User: An arginine on one strand of my target, a Bacteroidales lipoprotein, sits among aromatic and acidic side chains of a nanobody.

Target: MKKIFLAIAIAVMAMTTQSCLHGYEDYETTAVVEVVIPDSIELVQMQGTITLRNLSNGYKYSSSAFNLSSVQMDLMRGAYSLEAEGTLRFVNKKDKEKNKEVKYFRSSSDYVEITDHPTTIKAKLIFM

Starting nanobody: QVQLVESGGGLVQPGGSLRLSCAASGFTFRISNFAWFRQAPGKEREGVSWLFADDGSATYVDSVKDRFTISRHNANNTVYLQMNMLKPEDTAIYYCAAYVPIRGGNPGSWNAYWGQGTQVTVSS

Modelled complex:
């Protein structure tokens, strides 16, 4: 009798600790921001900064750690604004001499929802 | 502790020249890429010039081509922007930027760093 009650109490305590940790995991996620590259170019380097600003509390998440055209950031689920700017170094696919060109890029979105794990955001180049 | 410190700005008449300097510290200068950006009052920041370490190439926006020259001096860890034939439209705060390879990160990953800027005013 006492050993059975102790085992139940331990199991209940373990379940409650999991519930506490579960709450934090439900609100945290990963955003993958992919800058959409025109089909007409071949990417050489993308160097810049992507910033996600939480619209509820104003906190900013920034990263410059591009993997090709994408940046990954860990953050809280919510609604964000997105700003990106930087340098796009590329080759025009029609250029048979493969000359490297450079353009300043920007991207912005007034509203993105980050709810899934992970959430992928496609950022369009607005002005090149 | 990456630092970029711009200097050399000032007031100059149209047609004049200025040489901006960007003293860099806290990272491996030789393998980093550099750029100059500028921000005029009431406008968004725009790129001006870029310098790439892999092939030594420099690139310029059309509005400053043939007037501005970006260069680097590895011995003193300094990037320069020589600005000739200055116009009132060149009035802005000029920022140095560095793109530093990330050690232990994804291949081809870079951190971006910015200086605090230096004011250039072109006025008669």
């Amino acid at each position: 009798m006492k050993k059975i009650f102790l085992a139940i109490a331990i199991a209940v305590m373990a379940m409650t600790t999991q519930s506490c940790l579960h709450g934090y995991e439900d609100y945290e996620t990963t955003a993958v921001v992919e800058v959409v590259i025109p089909d007409s170019i071949e990417l050489v380097q993308m160097q810049g900064t992507i910033t996600l600003r939480n619209l509820s509390n104003g906190y900013k998440y920034s990263s410059s750690a591009f993997n090709l055209s994408s940046v990954q950031m860990d953050l809280m689920r919510g609604a964000y604004s997105l700003e990106a700017e930087g340098t796009l170094r590329f080759v025009n696919k029609k250029d048979k001499e493969k000359n490297k060109e450079v353009k300043y890029f920007r991207s912005s979105s007034d509203y993105v929802e980050i709810t899934d794990h992970p959430t992928t955001i496609k950022a369009k180049l607005i002005f090149m | 502790q990456v630092q970029l410190v711009e200097s050399g700005g000032g007031l100059v008449q149209p047609g004049g020249s200025l040489r901006l300097s960007c003293a860099a510290s806290g990272f491996t200068f030789r393998i980093s890429n550099f750029a100059w950006f500028r921000q005029a009052p009431g406008k968004e920041r725009e790129g001006v010039s870029w310098l790439f370490a892999d092939d030594g190439s420099a690139t310029y926006v059309d509005s400053v081509k043939d007037r501005f020259t970006i260069s680097r001096h590895n011995a003193n860890n300094t990037v320069y922007l020589q600005m000739n034939m200055l116009k009132p439209e060149d009035t802005a705060i000029y920022y140095c930027a560095a793109y530093v390879p990330i050690r232990g990160g994804n291949p081809g990953s870079w951190n971006a760093y910015w200086g605090q800027g230096t004011q250039v005013t072109v006025s008669s």

With both chains numbered sequentially, what does A112Y do in the binder's CDR3?

Expert: Every structure and binding effect here is computed, not measured. Predicted affinity decreases. A112 grazes target G48, T49 and S64, but the tyrosine variant cannot be placed reliably, so the cause is unclear.

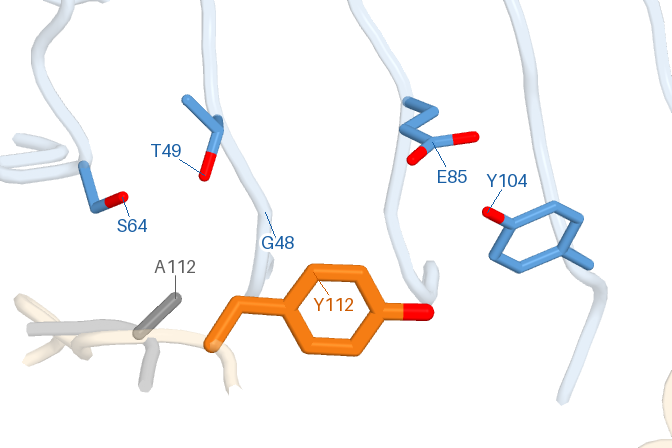
A112Y near target G48, T49 and S64, with the old side chain gray, the new one orange and target residues blue. Only one of the repeated predictions is pictured each time, with dashes for its possible hydrogen bonds; only those that persist from model to model count as bonds in the text.

User: What about F52Y+Y99H+I102T?

Expert: This is predicted to destabilize the complex. In the baseline, F52 in CDR2 rests against target R89 and V102, while Y99 and I102 in CDR3 meet target Q47 and A65, respectively. The variant's pose is uncertain, and no single mutation can be blamed.

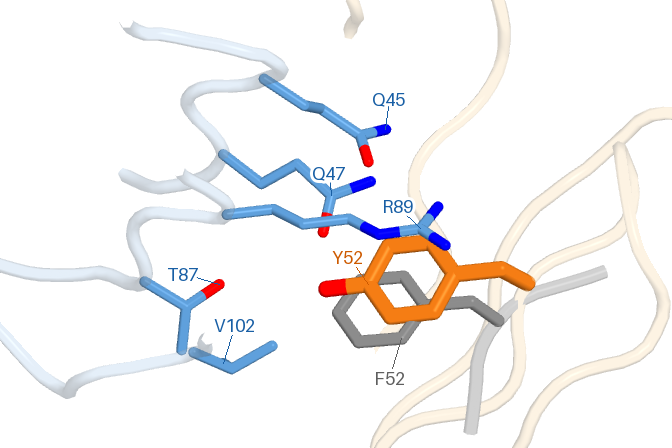
F52Y near target R89 and V102.

User: And Y99E+I102V+N111G, all in CDR3?

Expert: Predicted affinity decreases sharply. The original residues lie against target Q47, A65 and, loosely, S64. Smaller replacements may cover that surface poorly, though no dependable pose shows this.

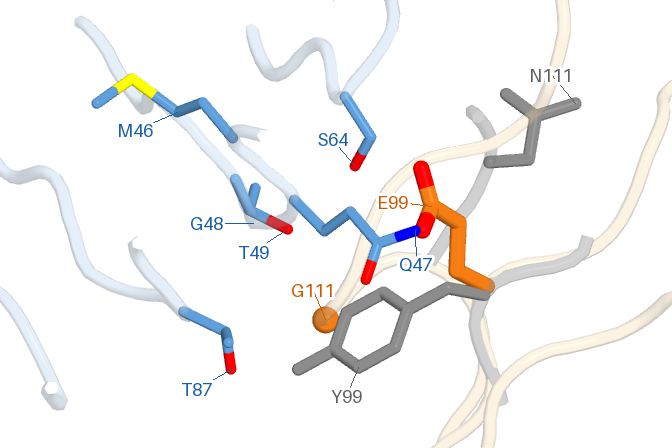
Y99E+N111G overlaid on the baseline pose, near target Q47 and S64.

User: How does A112Q fare?

Expert: Predicted affinity is essentially unchanged. The glutamine hydrogen-bonds to target T49 and binder N33 settles against target Q47, but framework R45 loses its backbone hydrogen bond to target Y104. These changes may cancel, and the baseline stays.

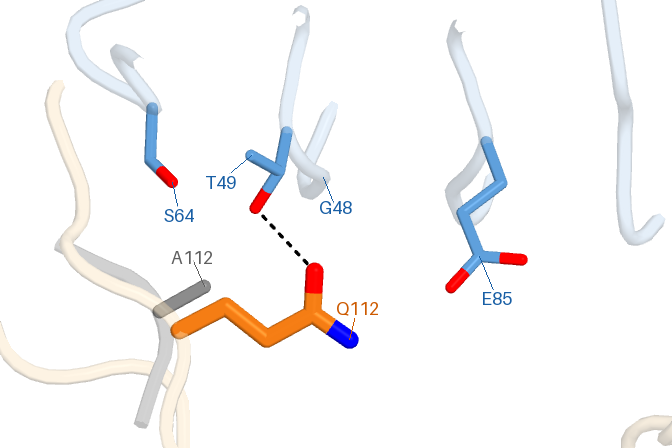
A112Q near target T49 and S64.

User: What happens with N33V in CDR1?

Expert: It is predicted to destabilize the complex greatly. N33 hydrogen-bonds to target Q47, which valine's side chain cannot do. That may be why no clear pose emerges.

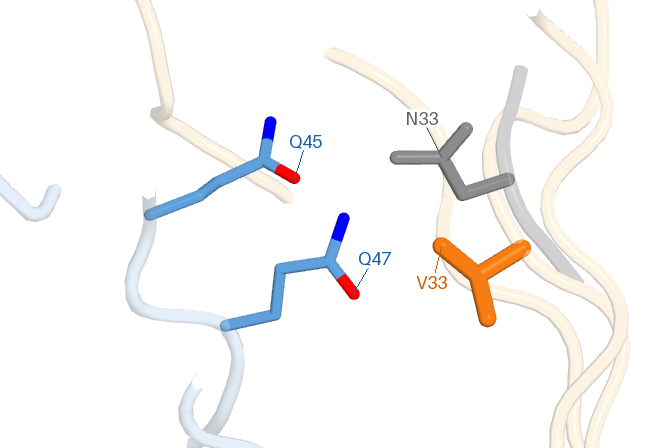
N33V near target Q45 and Q47.

User: And F52L?

Expert: Predicted affinity decreases steeply, and the binder's placement becomes uncertain. Leucine is still hydrophobic, but it lacks the flat ring that probably suits target R89 and V102.

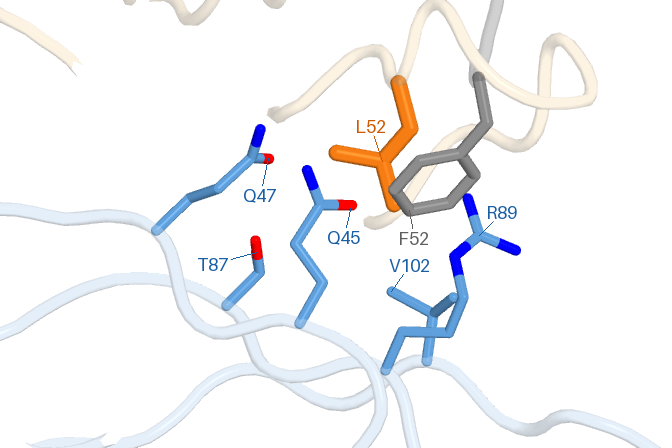
F52L near target T87, R89 and V102.

User: What about F52L+D55N+Y99V?

Expert: The set is predicted to destabilize the complex severely. It removes the rings lying against target R89, V102 and Q47, plus the charge behind D55's salt bridge to target R89. There is no trustworthy pose, and F52L alone could account for the drop.

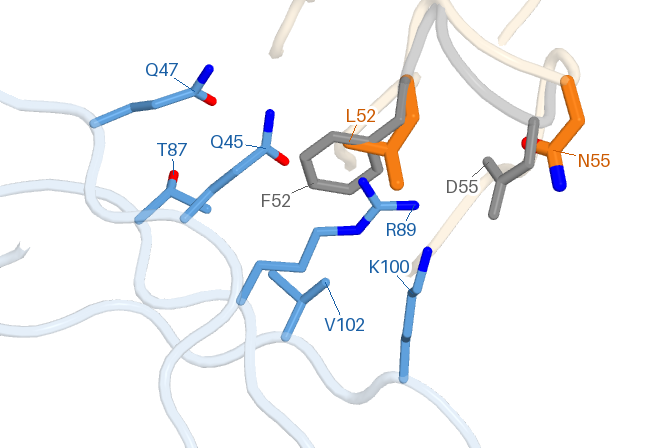
F52L+D55N overlaid on the baseline pose, near target R89 and V102.

User: What does W110N do in CDR3?

Expert: Predicted affinity increases, making this the new baseline. Tryptophan leans on target Q47, whereas asparagine only brushes that area and the target loop around A65. Binder N33 gains a hydrogen bond to target Q45, so shedding bulk may let nearby polar groups fit better.

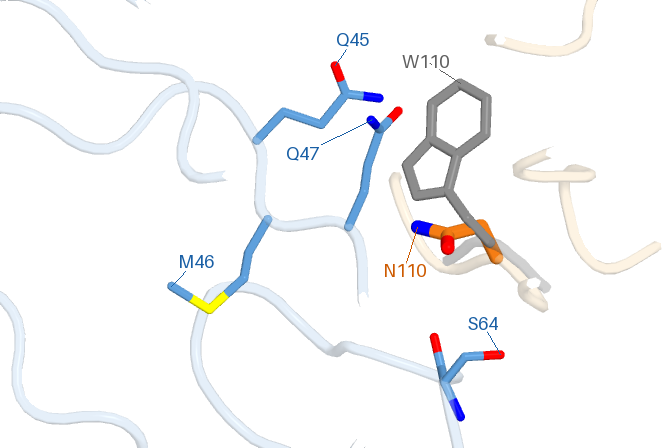
W110N near target M46, Q47 and S64.

User: How does W50Y+I102V compare?

Expert: Predicted affinity decreases greatly. W50 in CDR2 hydrogen-bonds to target T87 and covers both it and target V102, while I102 touches target A65. Tyrosine may not reproduce the indole's fit, but the pose is unresolved and neither mutation is isolated.

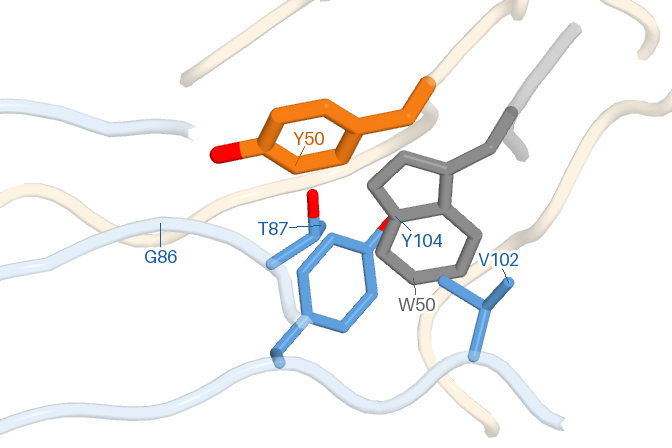
W50Y near target T87 and V102.

User: And N33D+N110D+A112Y?

Expert: Together they are predicted to stabilize the complex greatly, and all enter the baseline. D33 keeps the hydrogen bond to target Q47, while binder Y99 takes over the one to target Q45. D110 hydrogen-bonds to the backbone of target S64. Y112 retains alanine's backbone bond to that serine and lays its ring against target Q47 and G48. Packing at target A65 and N67 is lost, as is a backbone bond to target R106.

A112Y alone is unfavorable in the starting design, so its effect appears to depend on its neighbors.

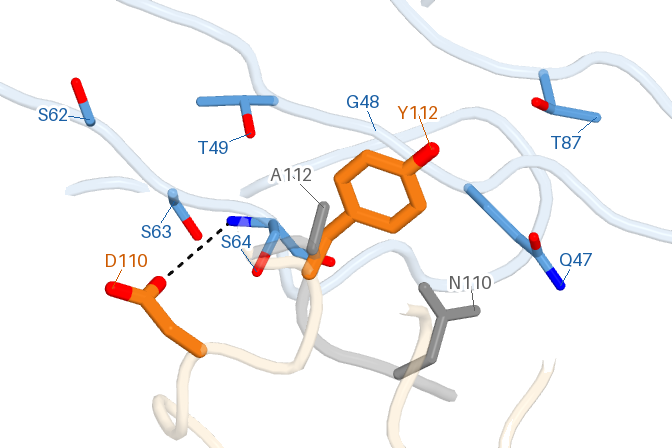
N110D+A112Y near target Q47, G48 and S64, with the old binder overlaid on the new pose.

User: What comes of D33I+D55N+S57L?

Expert: Predicted affinity decreases markedly, with no reliable pose. Isoleucine cannot keep D33's hydrogen bond to target Q47, and N55 cannot form a salt bridge with target R89, which S57 only skims. Those polar losses plausibly contribute.

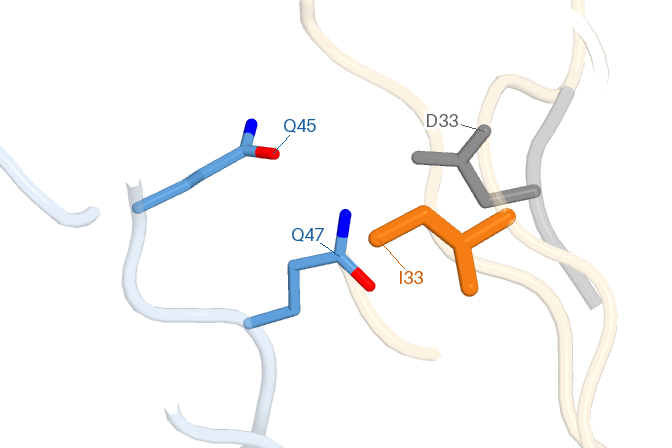
D33I overlaid on the baseline pose, near target Q45 and Q47.

User: And D33N alone?

Expert: The reversion is predicted to destabilize the complex strongly. Asparagine still hydrogen-bonds to target Q47, but binder Y99 loses target Q45, and binder D110 loses its bond to the backbone of target S64. Binder R45 regains its backbone bond to target R106. This trial isolates the value of D33, whose carboxylate may organize the surrounding polar network.

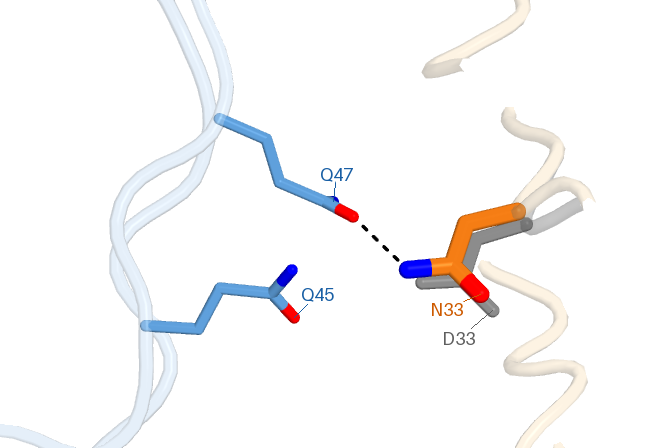
D33N near target Q45 and Q47.

User: What about F52W+D54R+Y112L?

Expert: Predicted affinity decreases sharply. D54R replaces the salt-bridge partner of target R89 with a like charge, F52W enlarges the ring beside it, and Y112L removes the ring on target Q47 and G48. Any could hurt, and the variant's placement is too uncertain to say more.

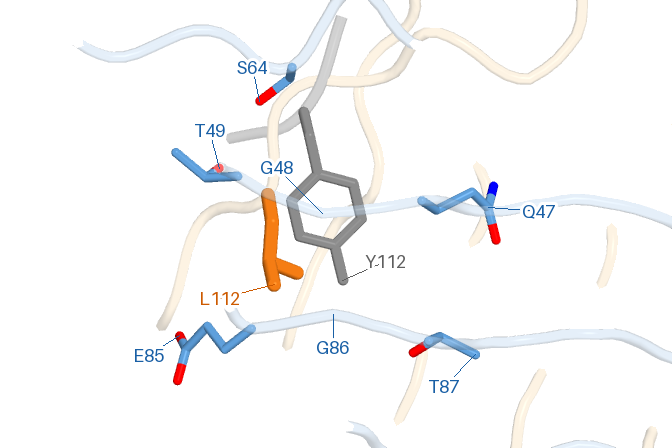
Y112L near target Q47, G48 and S64.

User: How does D33N+N111D+Y112L fare?

Expert: It is predicted to destabilize the complex substantially. Binder N111's hydrogen bonds to target S64, D33's bond to target Q47 and Y112's packing all give way to glancing contacts. Gains elsewhere, including a bond from binder Y99 to target T87, apparently do not compensate.

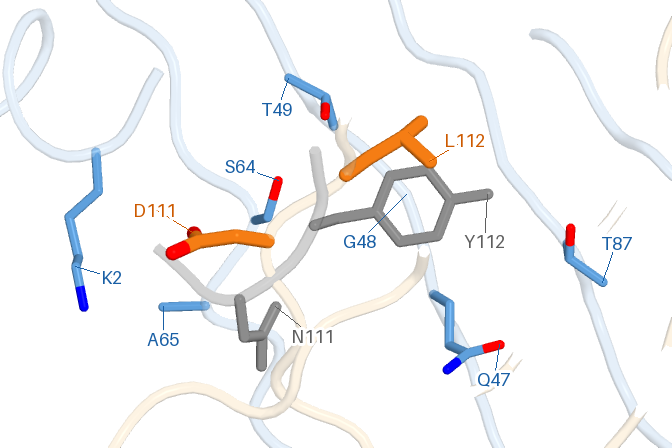
Y112L+N111D near target Q47, T49 and S64.

User: What does A53S+A58P do in CDR2?

Expert: Predicted affinity increases, and both mutations join the baseline. Neither position contacts the target steadily, before or after. However, binder F37, W50 and F52 gain packing against target G86, K103 and T87, respectively, while binder D55 loses its salt bridge and Y99 its packing on target Q45. The effect seems indirect, perhaps through a reshaped or stiffer CDR2.

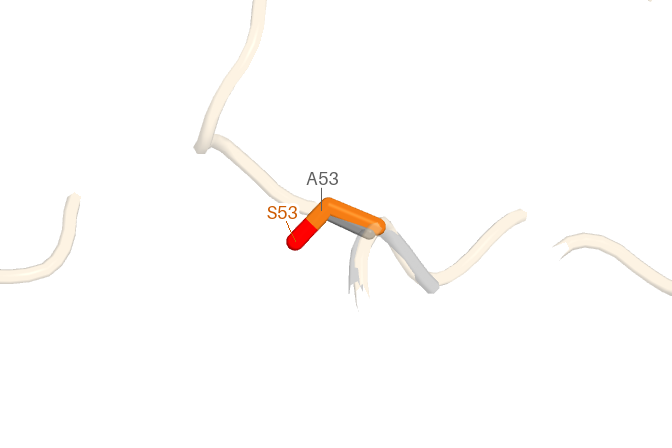
A53S, with no target residue close enough to draw.

User: And F52S?

Expert: Predicted affinity decreases greatly, and no convincing pose remains. A small polar serine probably cannot replace the ring spanning target T87, R89 and V102.

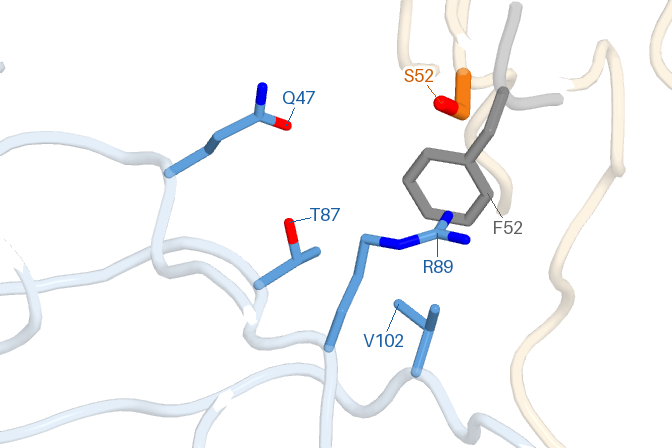
F52S near target T87, R89 and V102.

User: What about D33N+Y112F?

Expert: The pair is predicted to destabilize the complex severely. It removes the charge beside target Q47 and the hydroxyl from the ring on target Q47 and G48, leaving the pose in doubt. D33N is costly alone, so the hydroxyl's importance remains unknown.

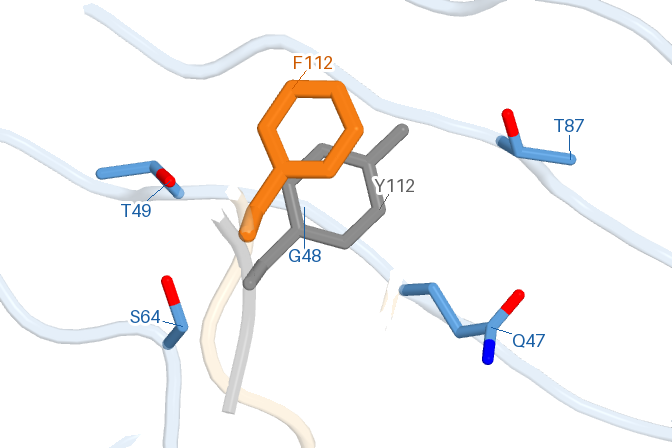
Y112F near target Q47, G48 and S64.

User: Which design is best overall?

Expert: The one carrying N33D+A53S+A58P+W110D+A112Y, with a confidently modelled interface and far higher predicted affinity than the start.

Final nanobody: QVQLVESGGGLVQPGGSLRLSCAASGFTFRISDFAWFRQAPGKEREGVSWLFSDDGSPTYVDSVKDRFTISRHNANNTVYLQMNMLKPEDTAIYYCAAYVPIRGGNPGSDNYYWGQGTQVTVSS

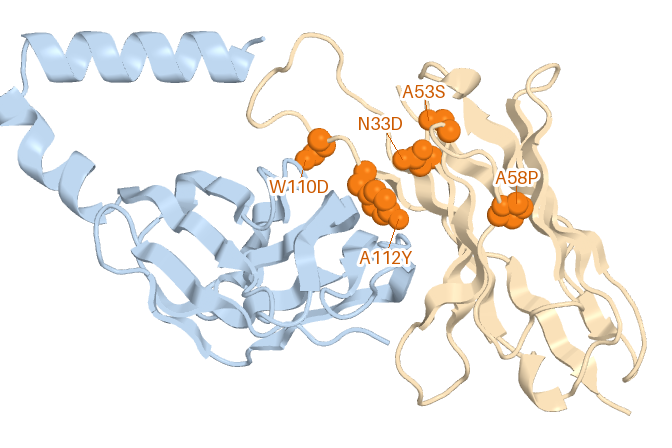
The final complex, with the target pale blue, the binder pale orange and side chains that differ from the start as orange spheres.

User: What does this target want from a binder?

Expert: The predictions favor aromatics on the target's strands: binder W50 and F52 over target T87 and V102, with F52 and an acidic D54 meeting target R89. Framework F37, E44, R45 and W114 also contact the strands, including a salt bridge from R45 to target E85, though no trial tests them.

At the polar patch of target Q45, Q47 and S64, they favor aspartate at binder position 33, most clearly, and a small polar residue at 110. Binder Y99, N111 and, in this setting, Y112 complete that contact, while S53 with P58 seems to help indirectly.

They disfavor neutral or hydrophobic replacements for binder D33 and leucine or serine at 52. Combinations that replace binder W50 or Y99, or reverse the charge at 54, also lower predicted affinity, although the individual contributions are unresolved.